User: How can a small protein grip a surface where oily and aromatic side chains lie among charged groups and exposed loop backbone? My target is an adenylyltransferase AadA C-terminal domain-containing protein from Aspergillus, and the design is a 92-residue minibinder.

Target: MSNATDPDRPVAEAIAGHVSSVLDRADIHHILWGQLAFVVYGAKFSCNNIDFVVQEADMTRAVNNLLTADFVPVTDNARCSYYRIPAESHHEKVFHVDTANINGERTHFDVRLFPMRWALPGNREIGYRVIFDHLARRDLILATDERLPGAFRHERYPVRMLGPVHYLQSMLARYLTAGWGRTLIRRFGVECIEPLLVEEFTEEGFDATLMHSAYEMMYSAIMTIDDEDELKPVAMQVRAEFWPES

Starting binder: MKSEFEKFVEGLIEILRKAREKDPFDMADYFYEEFEKLDKEYGGSIIDSSDVEDYEIVVHAVQRYLFGGVDKESIDNFIKSLEKFLEEYRRR

Folding the sequences together gives this model.
């Protein structure tokens, strides 16, 4: 089923574009990440979060620019009841949006800013430095890129996100270090992204062979090992080799 | 007598307590799988009840939690928040 039939989706796209435009005007690097990025890559679920990653040094500026643009911080619970259960860690900065979808039905989104080192954990050989250099180059992808199954409508603001290889690597890093499970990676990463790497992104630096060996090992294991008891030792070995201090 | 919603939230807290005791690589999958079972058991009846708005608040929180990452500290914080929410619910 296409994302065009979800009445919340046009609103989510507009909010993401607005956030991105505010951050761009402030010259703050950012990428779309999390739930909405999963949907853009073809995952099928109702998205209630619009997540961006920013550099740690830019977090305060990013928050202040969103406040100036009248985004409502999480500390103003009078405007949103959904925050009555704050389940999140303390790493992100959260703003809530209560609005209506295209059918006039009440809907709610949380806009969340995550620090880069938490959302996109590096290792000793492929750390934040490599990922940041990549983000500064043309290897990023627009959420409007029509090759993406859940692409934003073409007239939307040009929101950047990780290209498919780096996106997959970021999910594997989260599995290895940050409490995402194999089911999340398999359903929302591998099953959505692998067909794209084979069919749509074969020529332009999105080649799967550019994957760092740590992530290639983990990707291969996830693809071939169904039994969690067999997969877990591989994950522990990869983590120990590439994140020995964690 | 406990409502279906009350049983749903108590079940969620118990799932989180059990997930907390799992190996770090198992926590998130355990939670995801057990929550889906819990929601399948209770969600249909709660949606048709006067508790639908509170149910949606809990489901939104679970969604935020799953995509934020699962570890012992975040589990402990989520349990505390759910216990407070349930206490407030019971006073109504």
């Amino acid at each position: 089923m296409s994302n065009a039939t979800d009445p919340d989706r046009p609103v989510a796209e507009a909010i993401a574009g607005h956030v991105s435009s505010v951050l761009d005007r402030a010259d703050i690097h950012h990428i779309l990440w999390g739930q909405l990025a999963f949907v853009v890559y073809g995952a099928k679920f109702s998205c209630n979060n619009i997540d961006f990653v920013v550099q740690e040094a830019d977090m305060t500026r990013a928050v202040n620019n969103l406040l100036t643009a009248d985004f409502v911080p999480v500390t103003d619970n009078a405007r949103c009841s959904y925050y009555r259960i704050p389940a999140e860690s303390h790493h992100e900065k959260v703003f809530h949006v209560d609005t209506a979808n295209i059918n006039g039905e009440r809907t709610h989104f949380d806009v969340r800013l995550f620090p880069m080192r938490w959302a996109l954990p590096g290792n000793r050989e492929i750390g934040y430095r490599v990922i940041f250099d990549h983000l500064a180059r043309r290897d990023l992808i627009l959420a409007t890129d029509e090759r993406l199954p859940g692409a934003f409508r073409h007239e939307r603001y040009p929101v950047r996100m990780l290209g498919p290889v780096h996106y997959l690597q970021s999910m594997l890093a989260r599995y290895l270090t940050a409490g995402w499970g194999r089911t999340l990676i398999r359903r929302f990463g591998v099953e959505c992204i692998e067909p794209l790497l084979v069919e749509e992104f074969t020529e332009e630096g999105f080649d799967a062979t550019l994957m760092h060996s740590a992530y290639e090992m983990m990707y291969s294991a996830i693809m071939t090992i169904d039994d969690e008891d067999e997969l877990k030792p591989v994950a522990m070995q990869v983590r120990a080799e590439f994140w020995p201090e964690s | 007598m406990k409502s279906e919603f009350e049983k749903f939230v108590e079940g969620l807290i118990e799932i989180l307590r059990k997930a907390r005791e799992k190996d770090p690589f198992d926590m998130a999958d355990y939670f995801y799988e057990e929550f889906e079972k819990l929601d399948k058991e209770y969600g249909g009846s709660i949606i048709d009840s006067s508790d639908v708005e509170d149910y949606e608040i809990v489901v939104h929180a679970v969604q935020r939690y799953l995509f934020g990452g699962v570890d012992k500290e975040s589990i402990d914080n989520f349990i505390k928040s759910l216990e407070k929410f349930l206490e407030e619910y019971r006073r109504r």

Advisor: It has to cover nonpolar patches while finding partners for the polar groups it buries. Every structure and binding effect here is computed by a prediction model, not measured. Each variant is compared with the reference, the best design so far.

User: What does E21K+F67D do to the starting binder?

Advisor: Computed binding stays about level. Binder position 21 has no steady contact either way. Binder F67, in helix 3, lies against target Q35, F38, F45 and L184. D67 trades that packing for a salt bridge with target R112, though near the like charge of target D51. Gains and losses may cancel, and the start remains the reference.

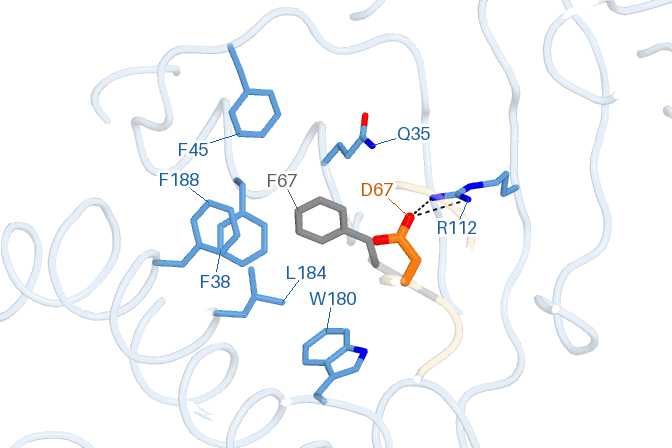
F67D, with the old side chain gray, the new one orange, and target residues including F38, F45 and R112 blue. Here and below, any dashes link polar atoms that lie close in one sampled model; some don't hold up in repeat predictions, and the text doesn't count them.

User: And P24E+F67D?

Advisor: Predicted affinity rises, making this the reference. In a binder loop, P24 has no steady partner, whereas E24 pairs with target R239. Binder D67 again bridges to target R112, and its backbone hydrogen-bonds to target R174 and W180. Since F67D brings no gain alongside E21K, the new charge pair at 24 plausibly makes the difference.

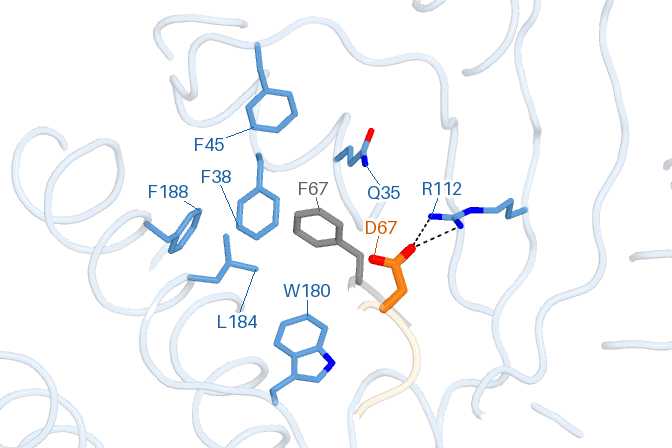
F67D beside target Q35, F38, R112 and W180.

User: How does F25H+F78L fare?

Advisor: Computed binding goes down sharply, so neither is kept. The binder's loop residue F25 nestles among target Y175, L176, K232, A235, M236 and R239. H25 hydrogen-bonds to target Y175 and E228 but leaves most of that pocket, and neighboring salt bridges to target K232 and R239 disappear. Binder position 78 only grazes the target either way, so the polar ring at 25 is the likelier cause.

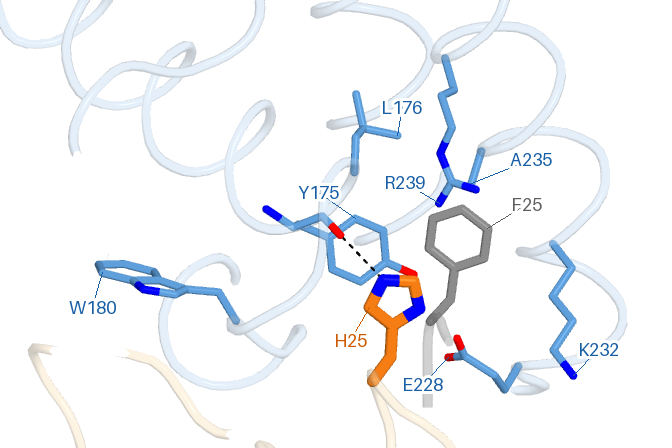
F25H among target Y175, L176, E228 and K232.

User: What about L66I+F85Y?

Advisor: Predicted affinity holds steady, and the reference stands. Binder position 66 only brushes target W180 with either side chain. In binder helix 4, Y85 rests against target R84 and I85 as F85 does, so the hydroxyl seems tolerated.

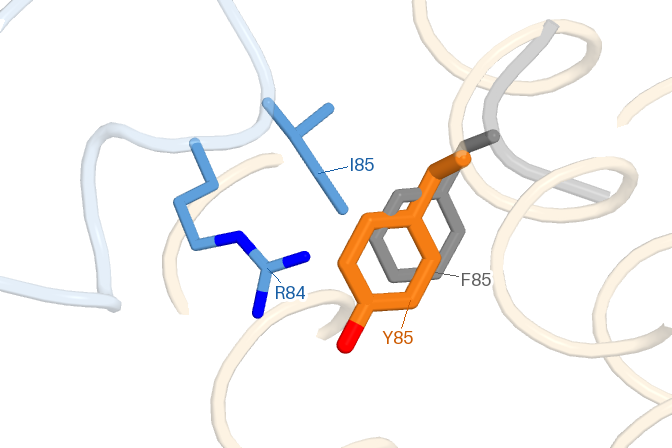
F85Y beside target R84 and I85.

User: What happens with G68S+S74V?

Advisor: There is a large fall in predicted affinity, and both are dropped. Binder G68, in helix 3, and its replacement each make only glancing contacts, near target W118 and R174. Position 74 has no steady partner. Binder A28 and D67 lose their hold on target W180, perhaps because serine crowds a close approach, but the contacts leave the cause uncertain.

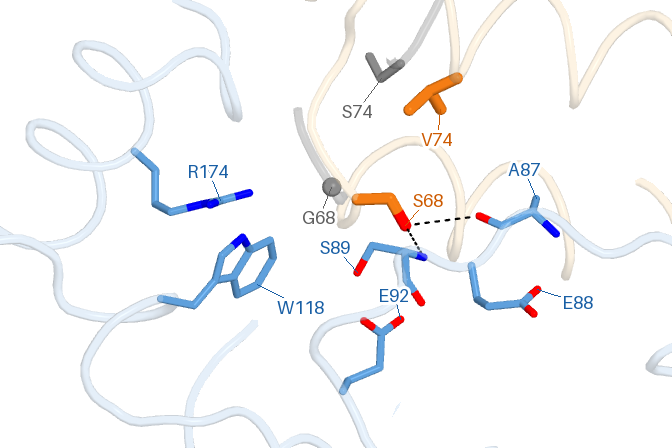
G68S+S74V near target E88, S89, W118 and R174.

User: And F25Y+R64H?

Advisor: Computed binding goes down steeply, leaving the reference in place. Binder Y25 hydrogen-bonds to target R239 but loses the phenylalanine's contact with target K232 and M236. In helix 3, binder R64 hydrogen-bonds to the backbone of target Y82 and I85, while the shorter H64 bonds to target E92 and R112 instead. Either disruption could be responsible.

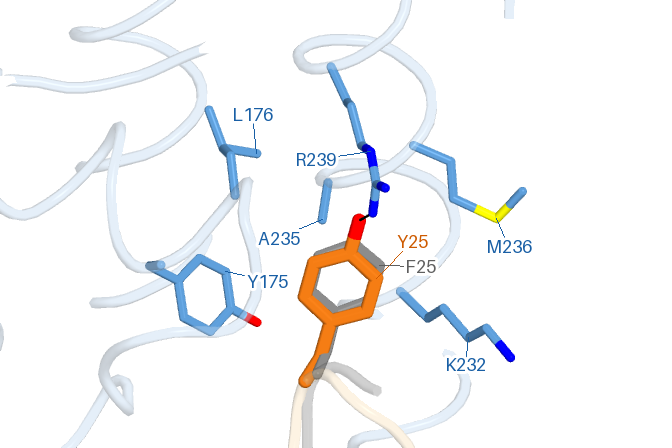
F25Y among target Y175, L176, M236 and R239.

User: What comes of D29E+E88M?

Advisor: Predicted affinity falls, so neither carries forward. Binder D29, in helix 2, hydrogen-bonds to the backbone of target R182 and T183. The longer E29 keeps those bonds but loses contact with target G181 and the salt bridge to R182. In binder helix 4, uncharged M88 gives up E88's pairing with target R84. Both losses may contribute.

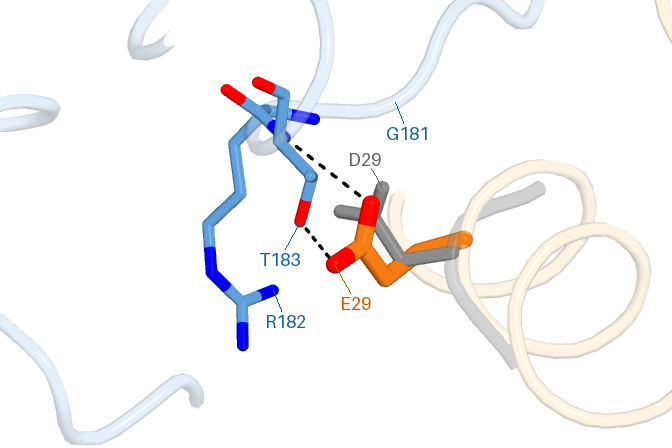
D29E beside target G181, R182 and T183.

User: How about F25Q+D67V?

Advisor: Computed binding goes down, and the reference is retained. Of the pocket around binder F25, Q25 keeps only target Y175, and binder E24 loses target R239. Binder V67 settles against target W33, G34, Q35 and F38 at the expense of the R112 salt bridge. The new nonpolar contact apparently cannot offset these losses.

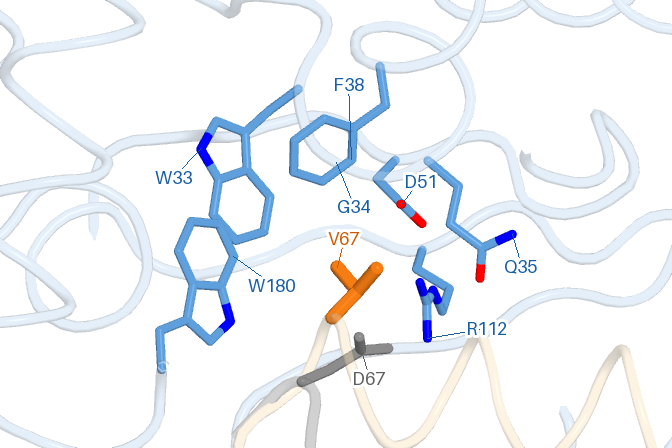
D67V near target W33, Q35, F38 and R112.

User: What does E56A+A61L do?

Advisor: It makes predicted affinity fall and is set aside. In binder helix 3, A56 loses a faint contact with target Y82, while L61 meets target I85 as alanine does. Binder R64, however, loses its bonds to the backbone of target Y82 and I85, suggesting that the bulkier leucine may displace that loop.

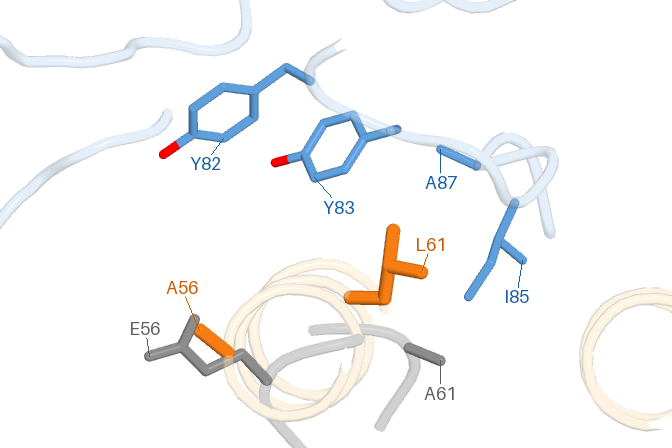
A61L+E56A near target Y82, Y83 and I85.

User: And E56Q+F85Y?

Advisor: Computed binding is essentially unchanged, as is the reference. Binder Q56 skims target Y82 like the glutamate, so its charge seems dispensable. Binder Y85 keeps target I85, though here it loses target R84.

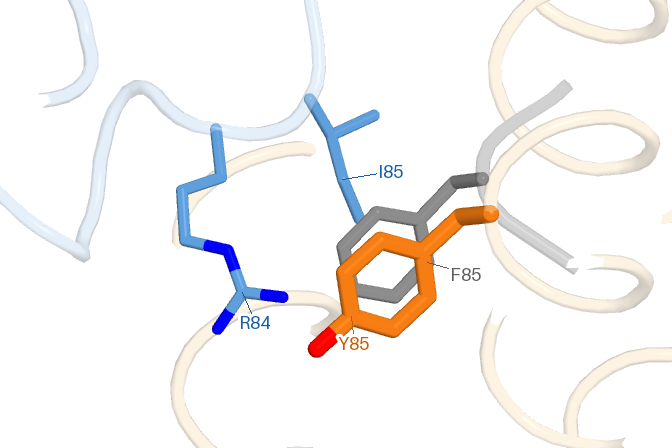
F85Y with target R84 and I85.

User: What about F85Y+E87D?

Advisor: Predicted affinity hardly moves, so the reference stays. Binder position 87 has no steady target partner with either acid, and binder Y85 preserves the contacts with target R84 and I85. Either aromatic ring appears to suit this spot.

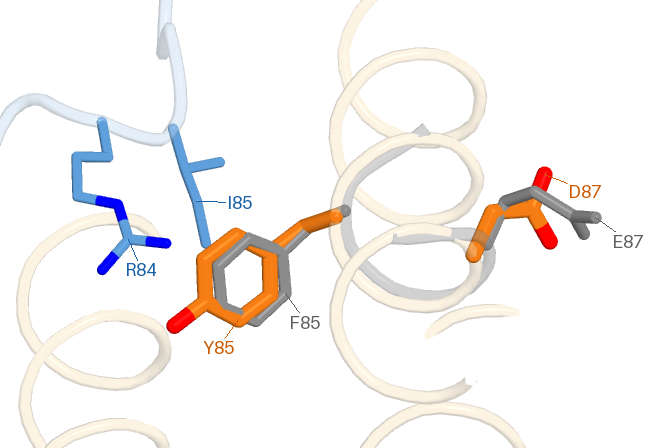
F85Y+E87D near target R84 and I85.

User: How does E24M+E88A turn out?

Advisor: Predicted affinity falls heavily, and both are discarded. Binder M24 touches target T177 instead of pairing with R239, and binder A88 cannot pair with target R84. Removing the acids that face these arginines probably explains the drop, though their shares cannot be separated.

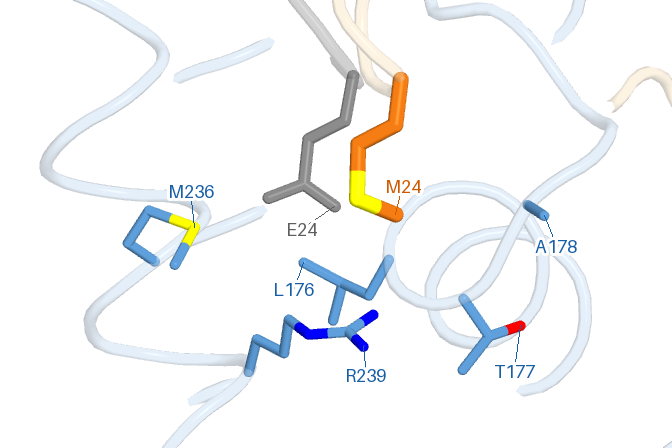
E24M near target T177, M236 and R239.

User: What happens with Y32D+D71K?

Advisor: Computed binding goes up, and this becomes the reference. In binder helix 2, Y32 leans on target T183, whereas D32 has no steady contact. In a binder loop, D71 has no partner, but K71 lies against target A178, perhaps through its long hydrocarbon stem. Binder D29 loses its salt bridge to target R182, so that pairing seems optional. The contacts do not fully explain the gain, and neither mutation can be credited alone.

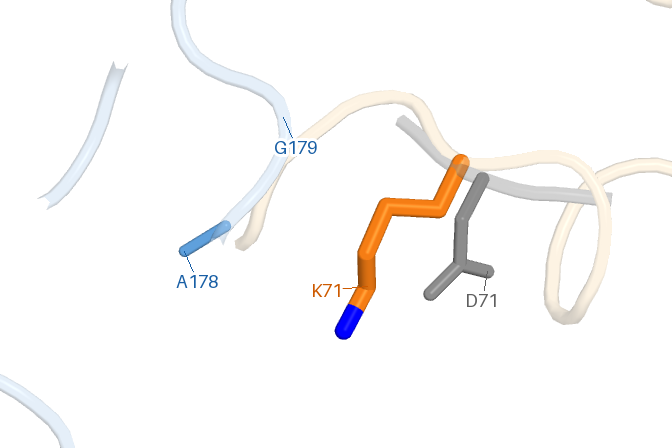
D71K beside target A178 and G179.

User: And D26E+V59T?

Advisor: There is no real change in predicted affinity, so the reference holds. Binder position 26, in helix 2, sits against target E228 with either acid, leaving like charges close together. Binder position 59 has no steady target contact before or after.

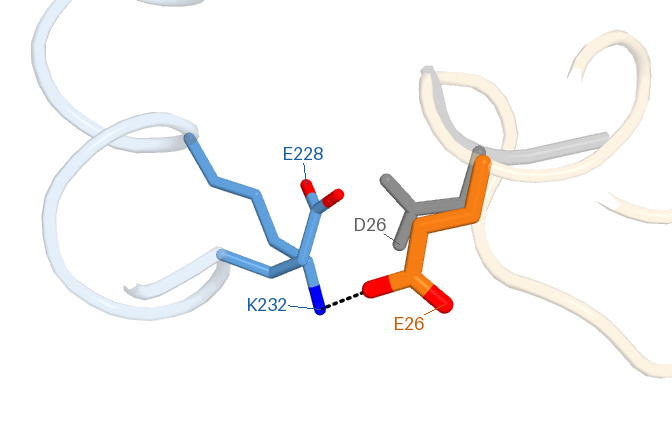
D26E near target E228 and K232.

User: What does D29Y+K71T do?

Advisor: Computed binding goes down by a wide margin, and neither is kept. Binder Y29 abandons the aspartate's hydrogen bonds to target R182 and T183, moving to target Y175, W180 and E228. Binder T71 loses target A178, and the salt bridges of binder D23 and E24 vanish. The bulky ring may force a shifted fit, though K71T could also contribute.

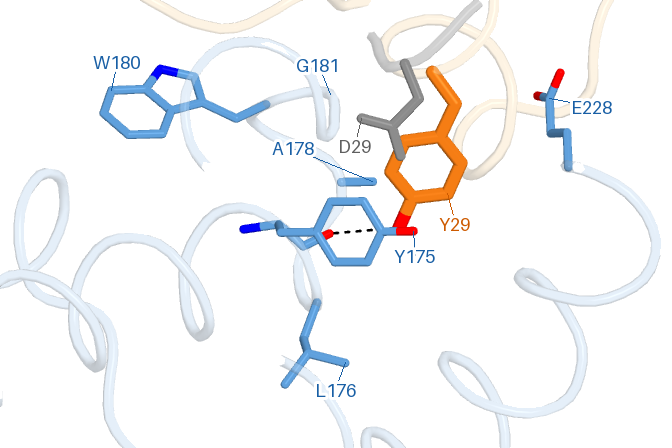
D29Y near target Y175, W180 and E228, with the old binder overlaid on the new pose.

User: Which design is best overall, and what does this target want?

Advisor: The best carries P24E+Y32D+F67D+D71K. Its predicted affinity is far above the start's, with a confidently modelled interface.

Final binder: MKSEFEKFVEGLIEILRKAREKDEFDMADYFDEEFEKLDKEYGGSIIDSSDVEDYEIVVHAVQRYLDGGVKKESIDNFIKSLEKFLEEYRRR

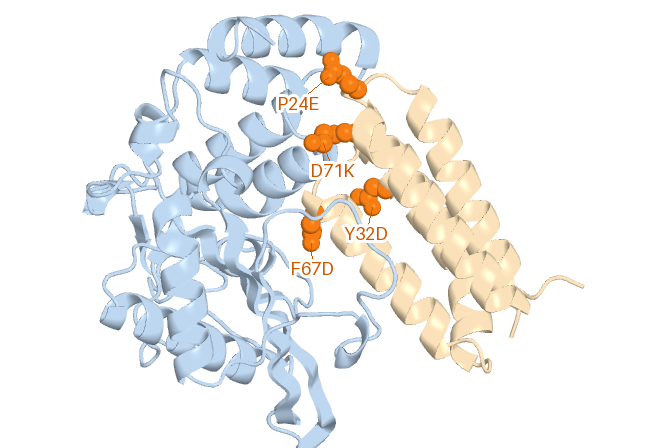
The final complex, with the target pale blue, the binder pale orange, and side chains that differ from the start as orange spheres.

The predictions favor phenylalanine at binder position 25, in the pocket around target Y175, L176 and M236. They favor acids at binder 23, 24, 67 and 88, facing target K232, R239, R112 and R84 respectively, although D67 shows no gain without E24. Binder D29 and R64 supply hydrogen bonds to the target's loop backbone, and binder D32 and K71 are favored as a pair. Binder position 85 accepts phenylalanine or tyrosine against target I85, while 61 and 68 seem best kept small.

Since the mutations come in pairs, individual blame remains an inference. Still, the predictions argue against polar groups at binder 25, larger side chains at 29, 61 or 68, histidine at 64, and removing the acids at 24 and 88.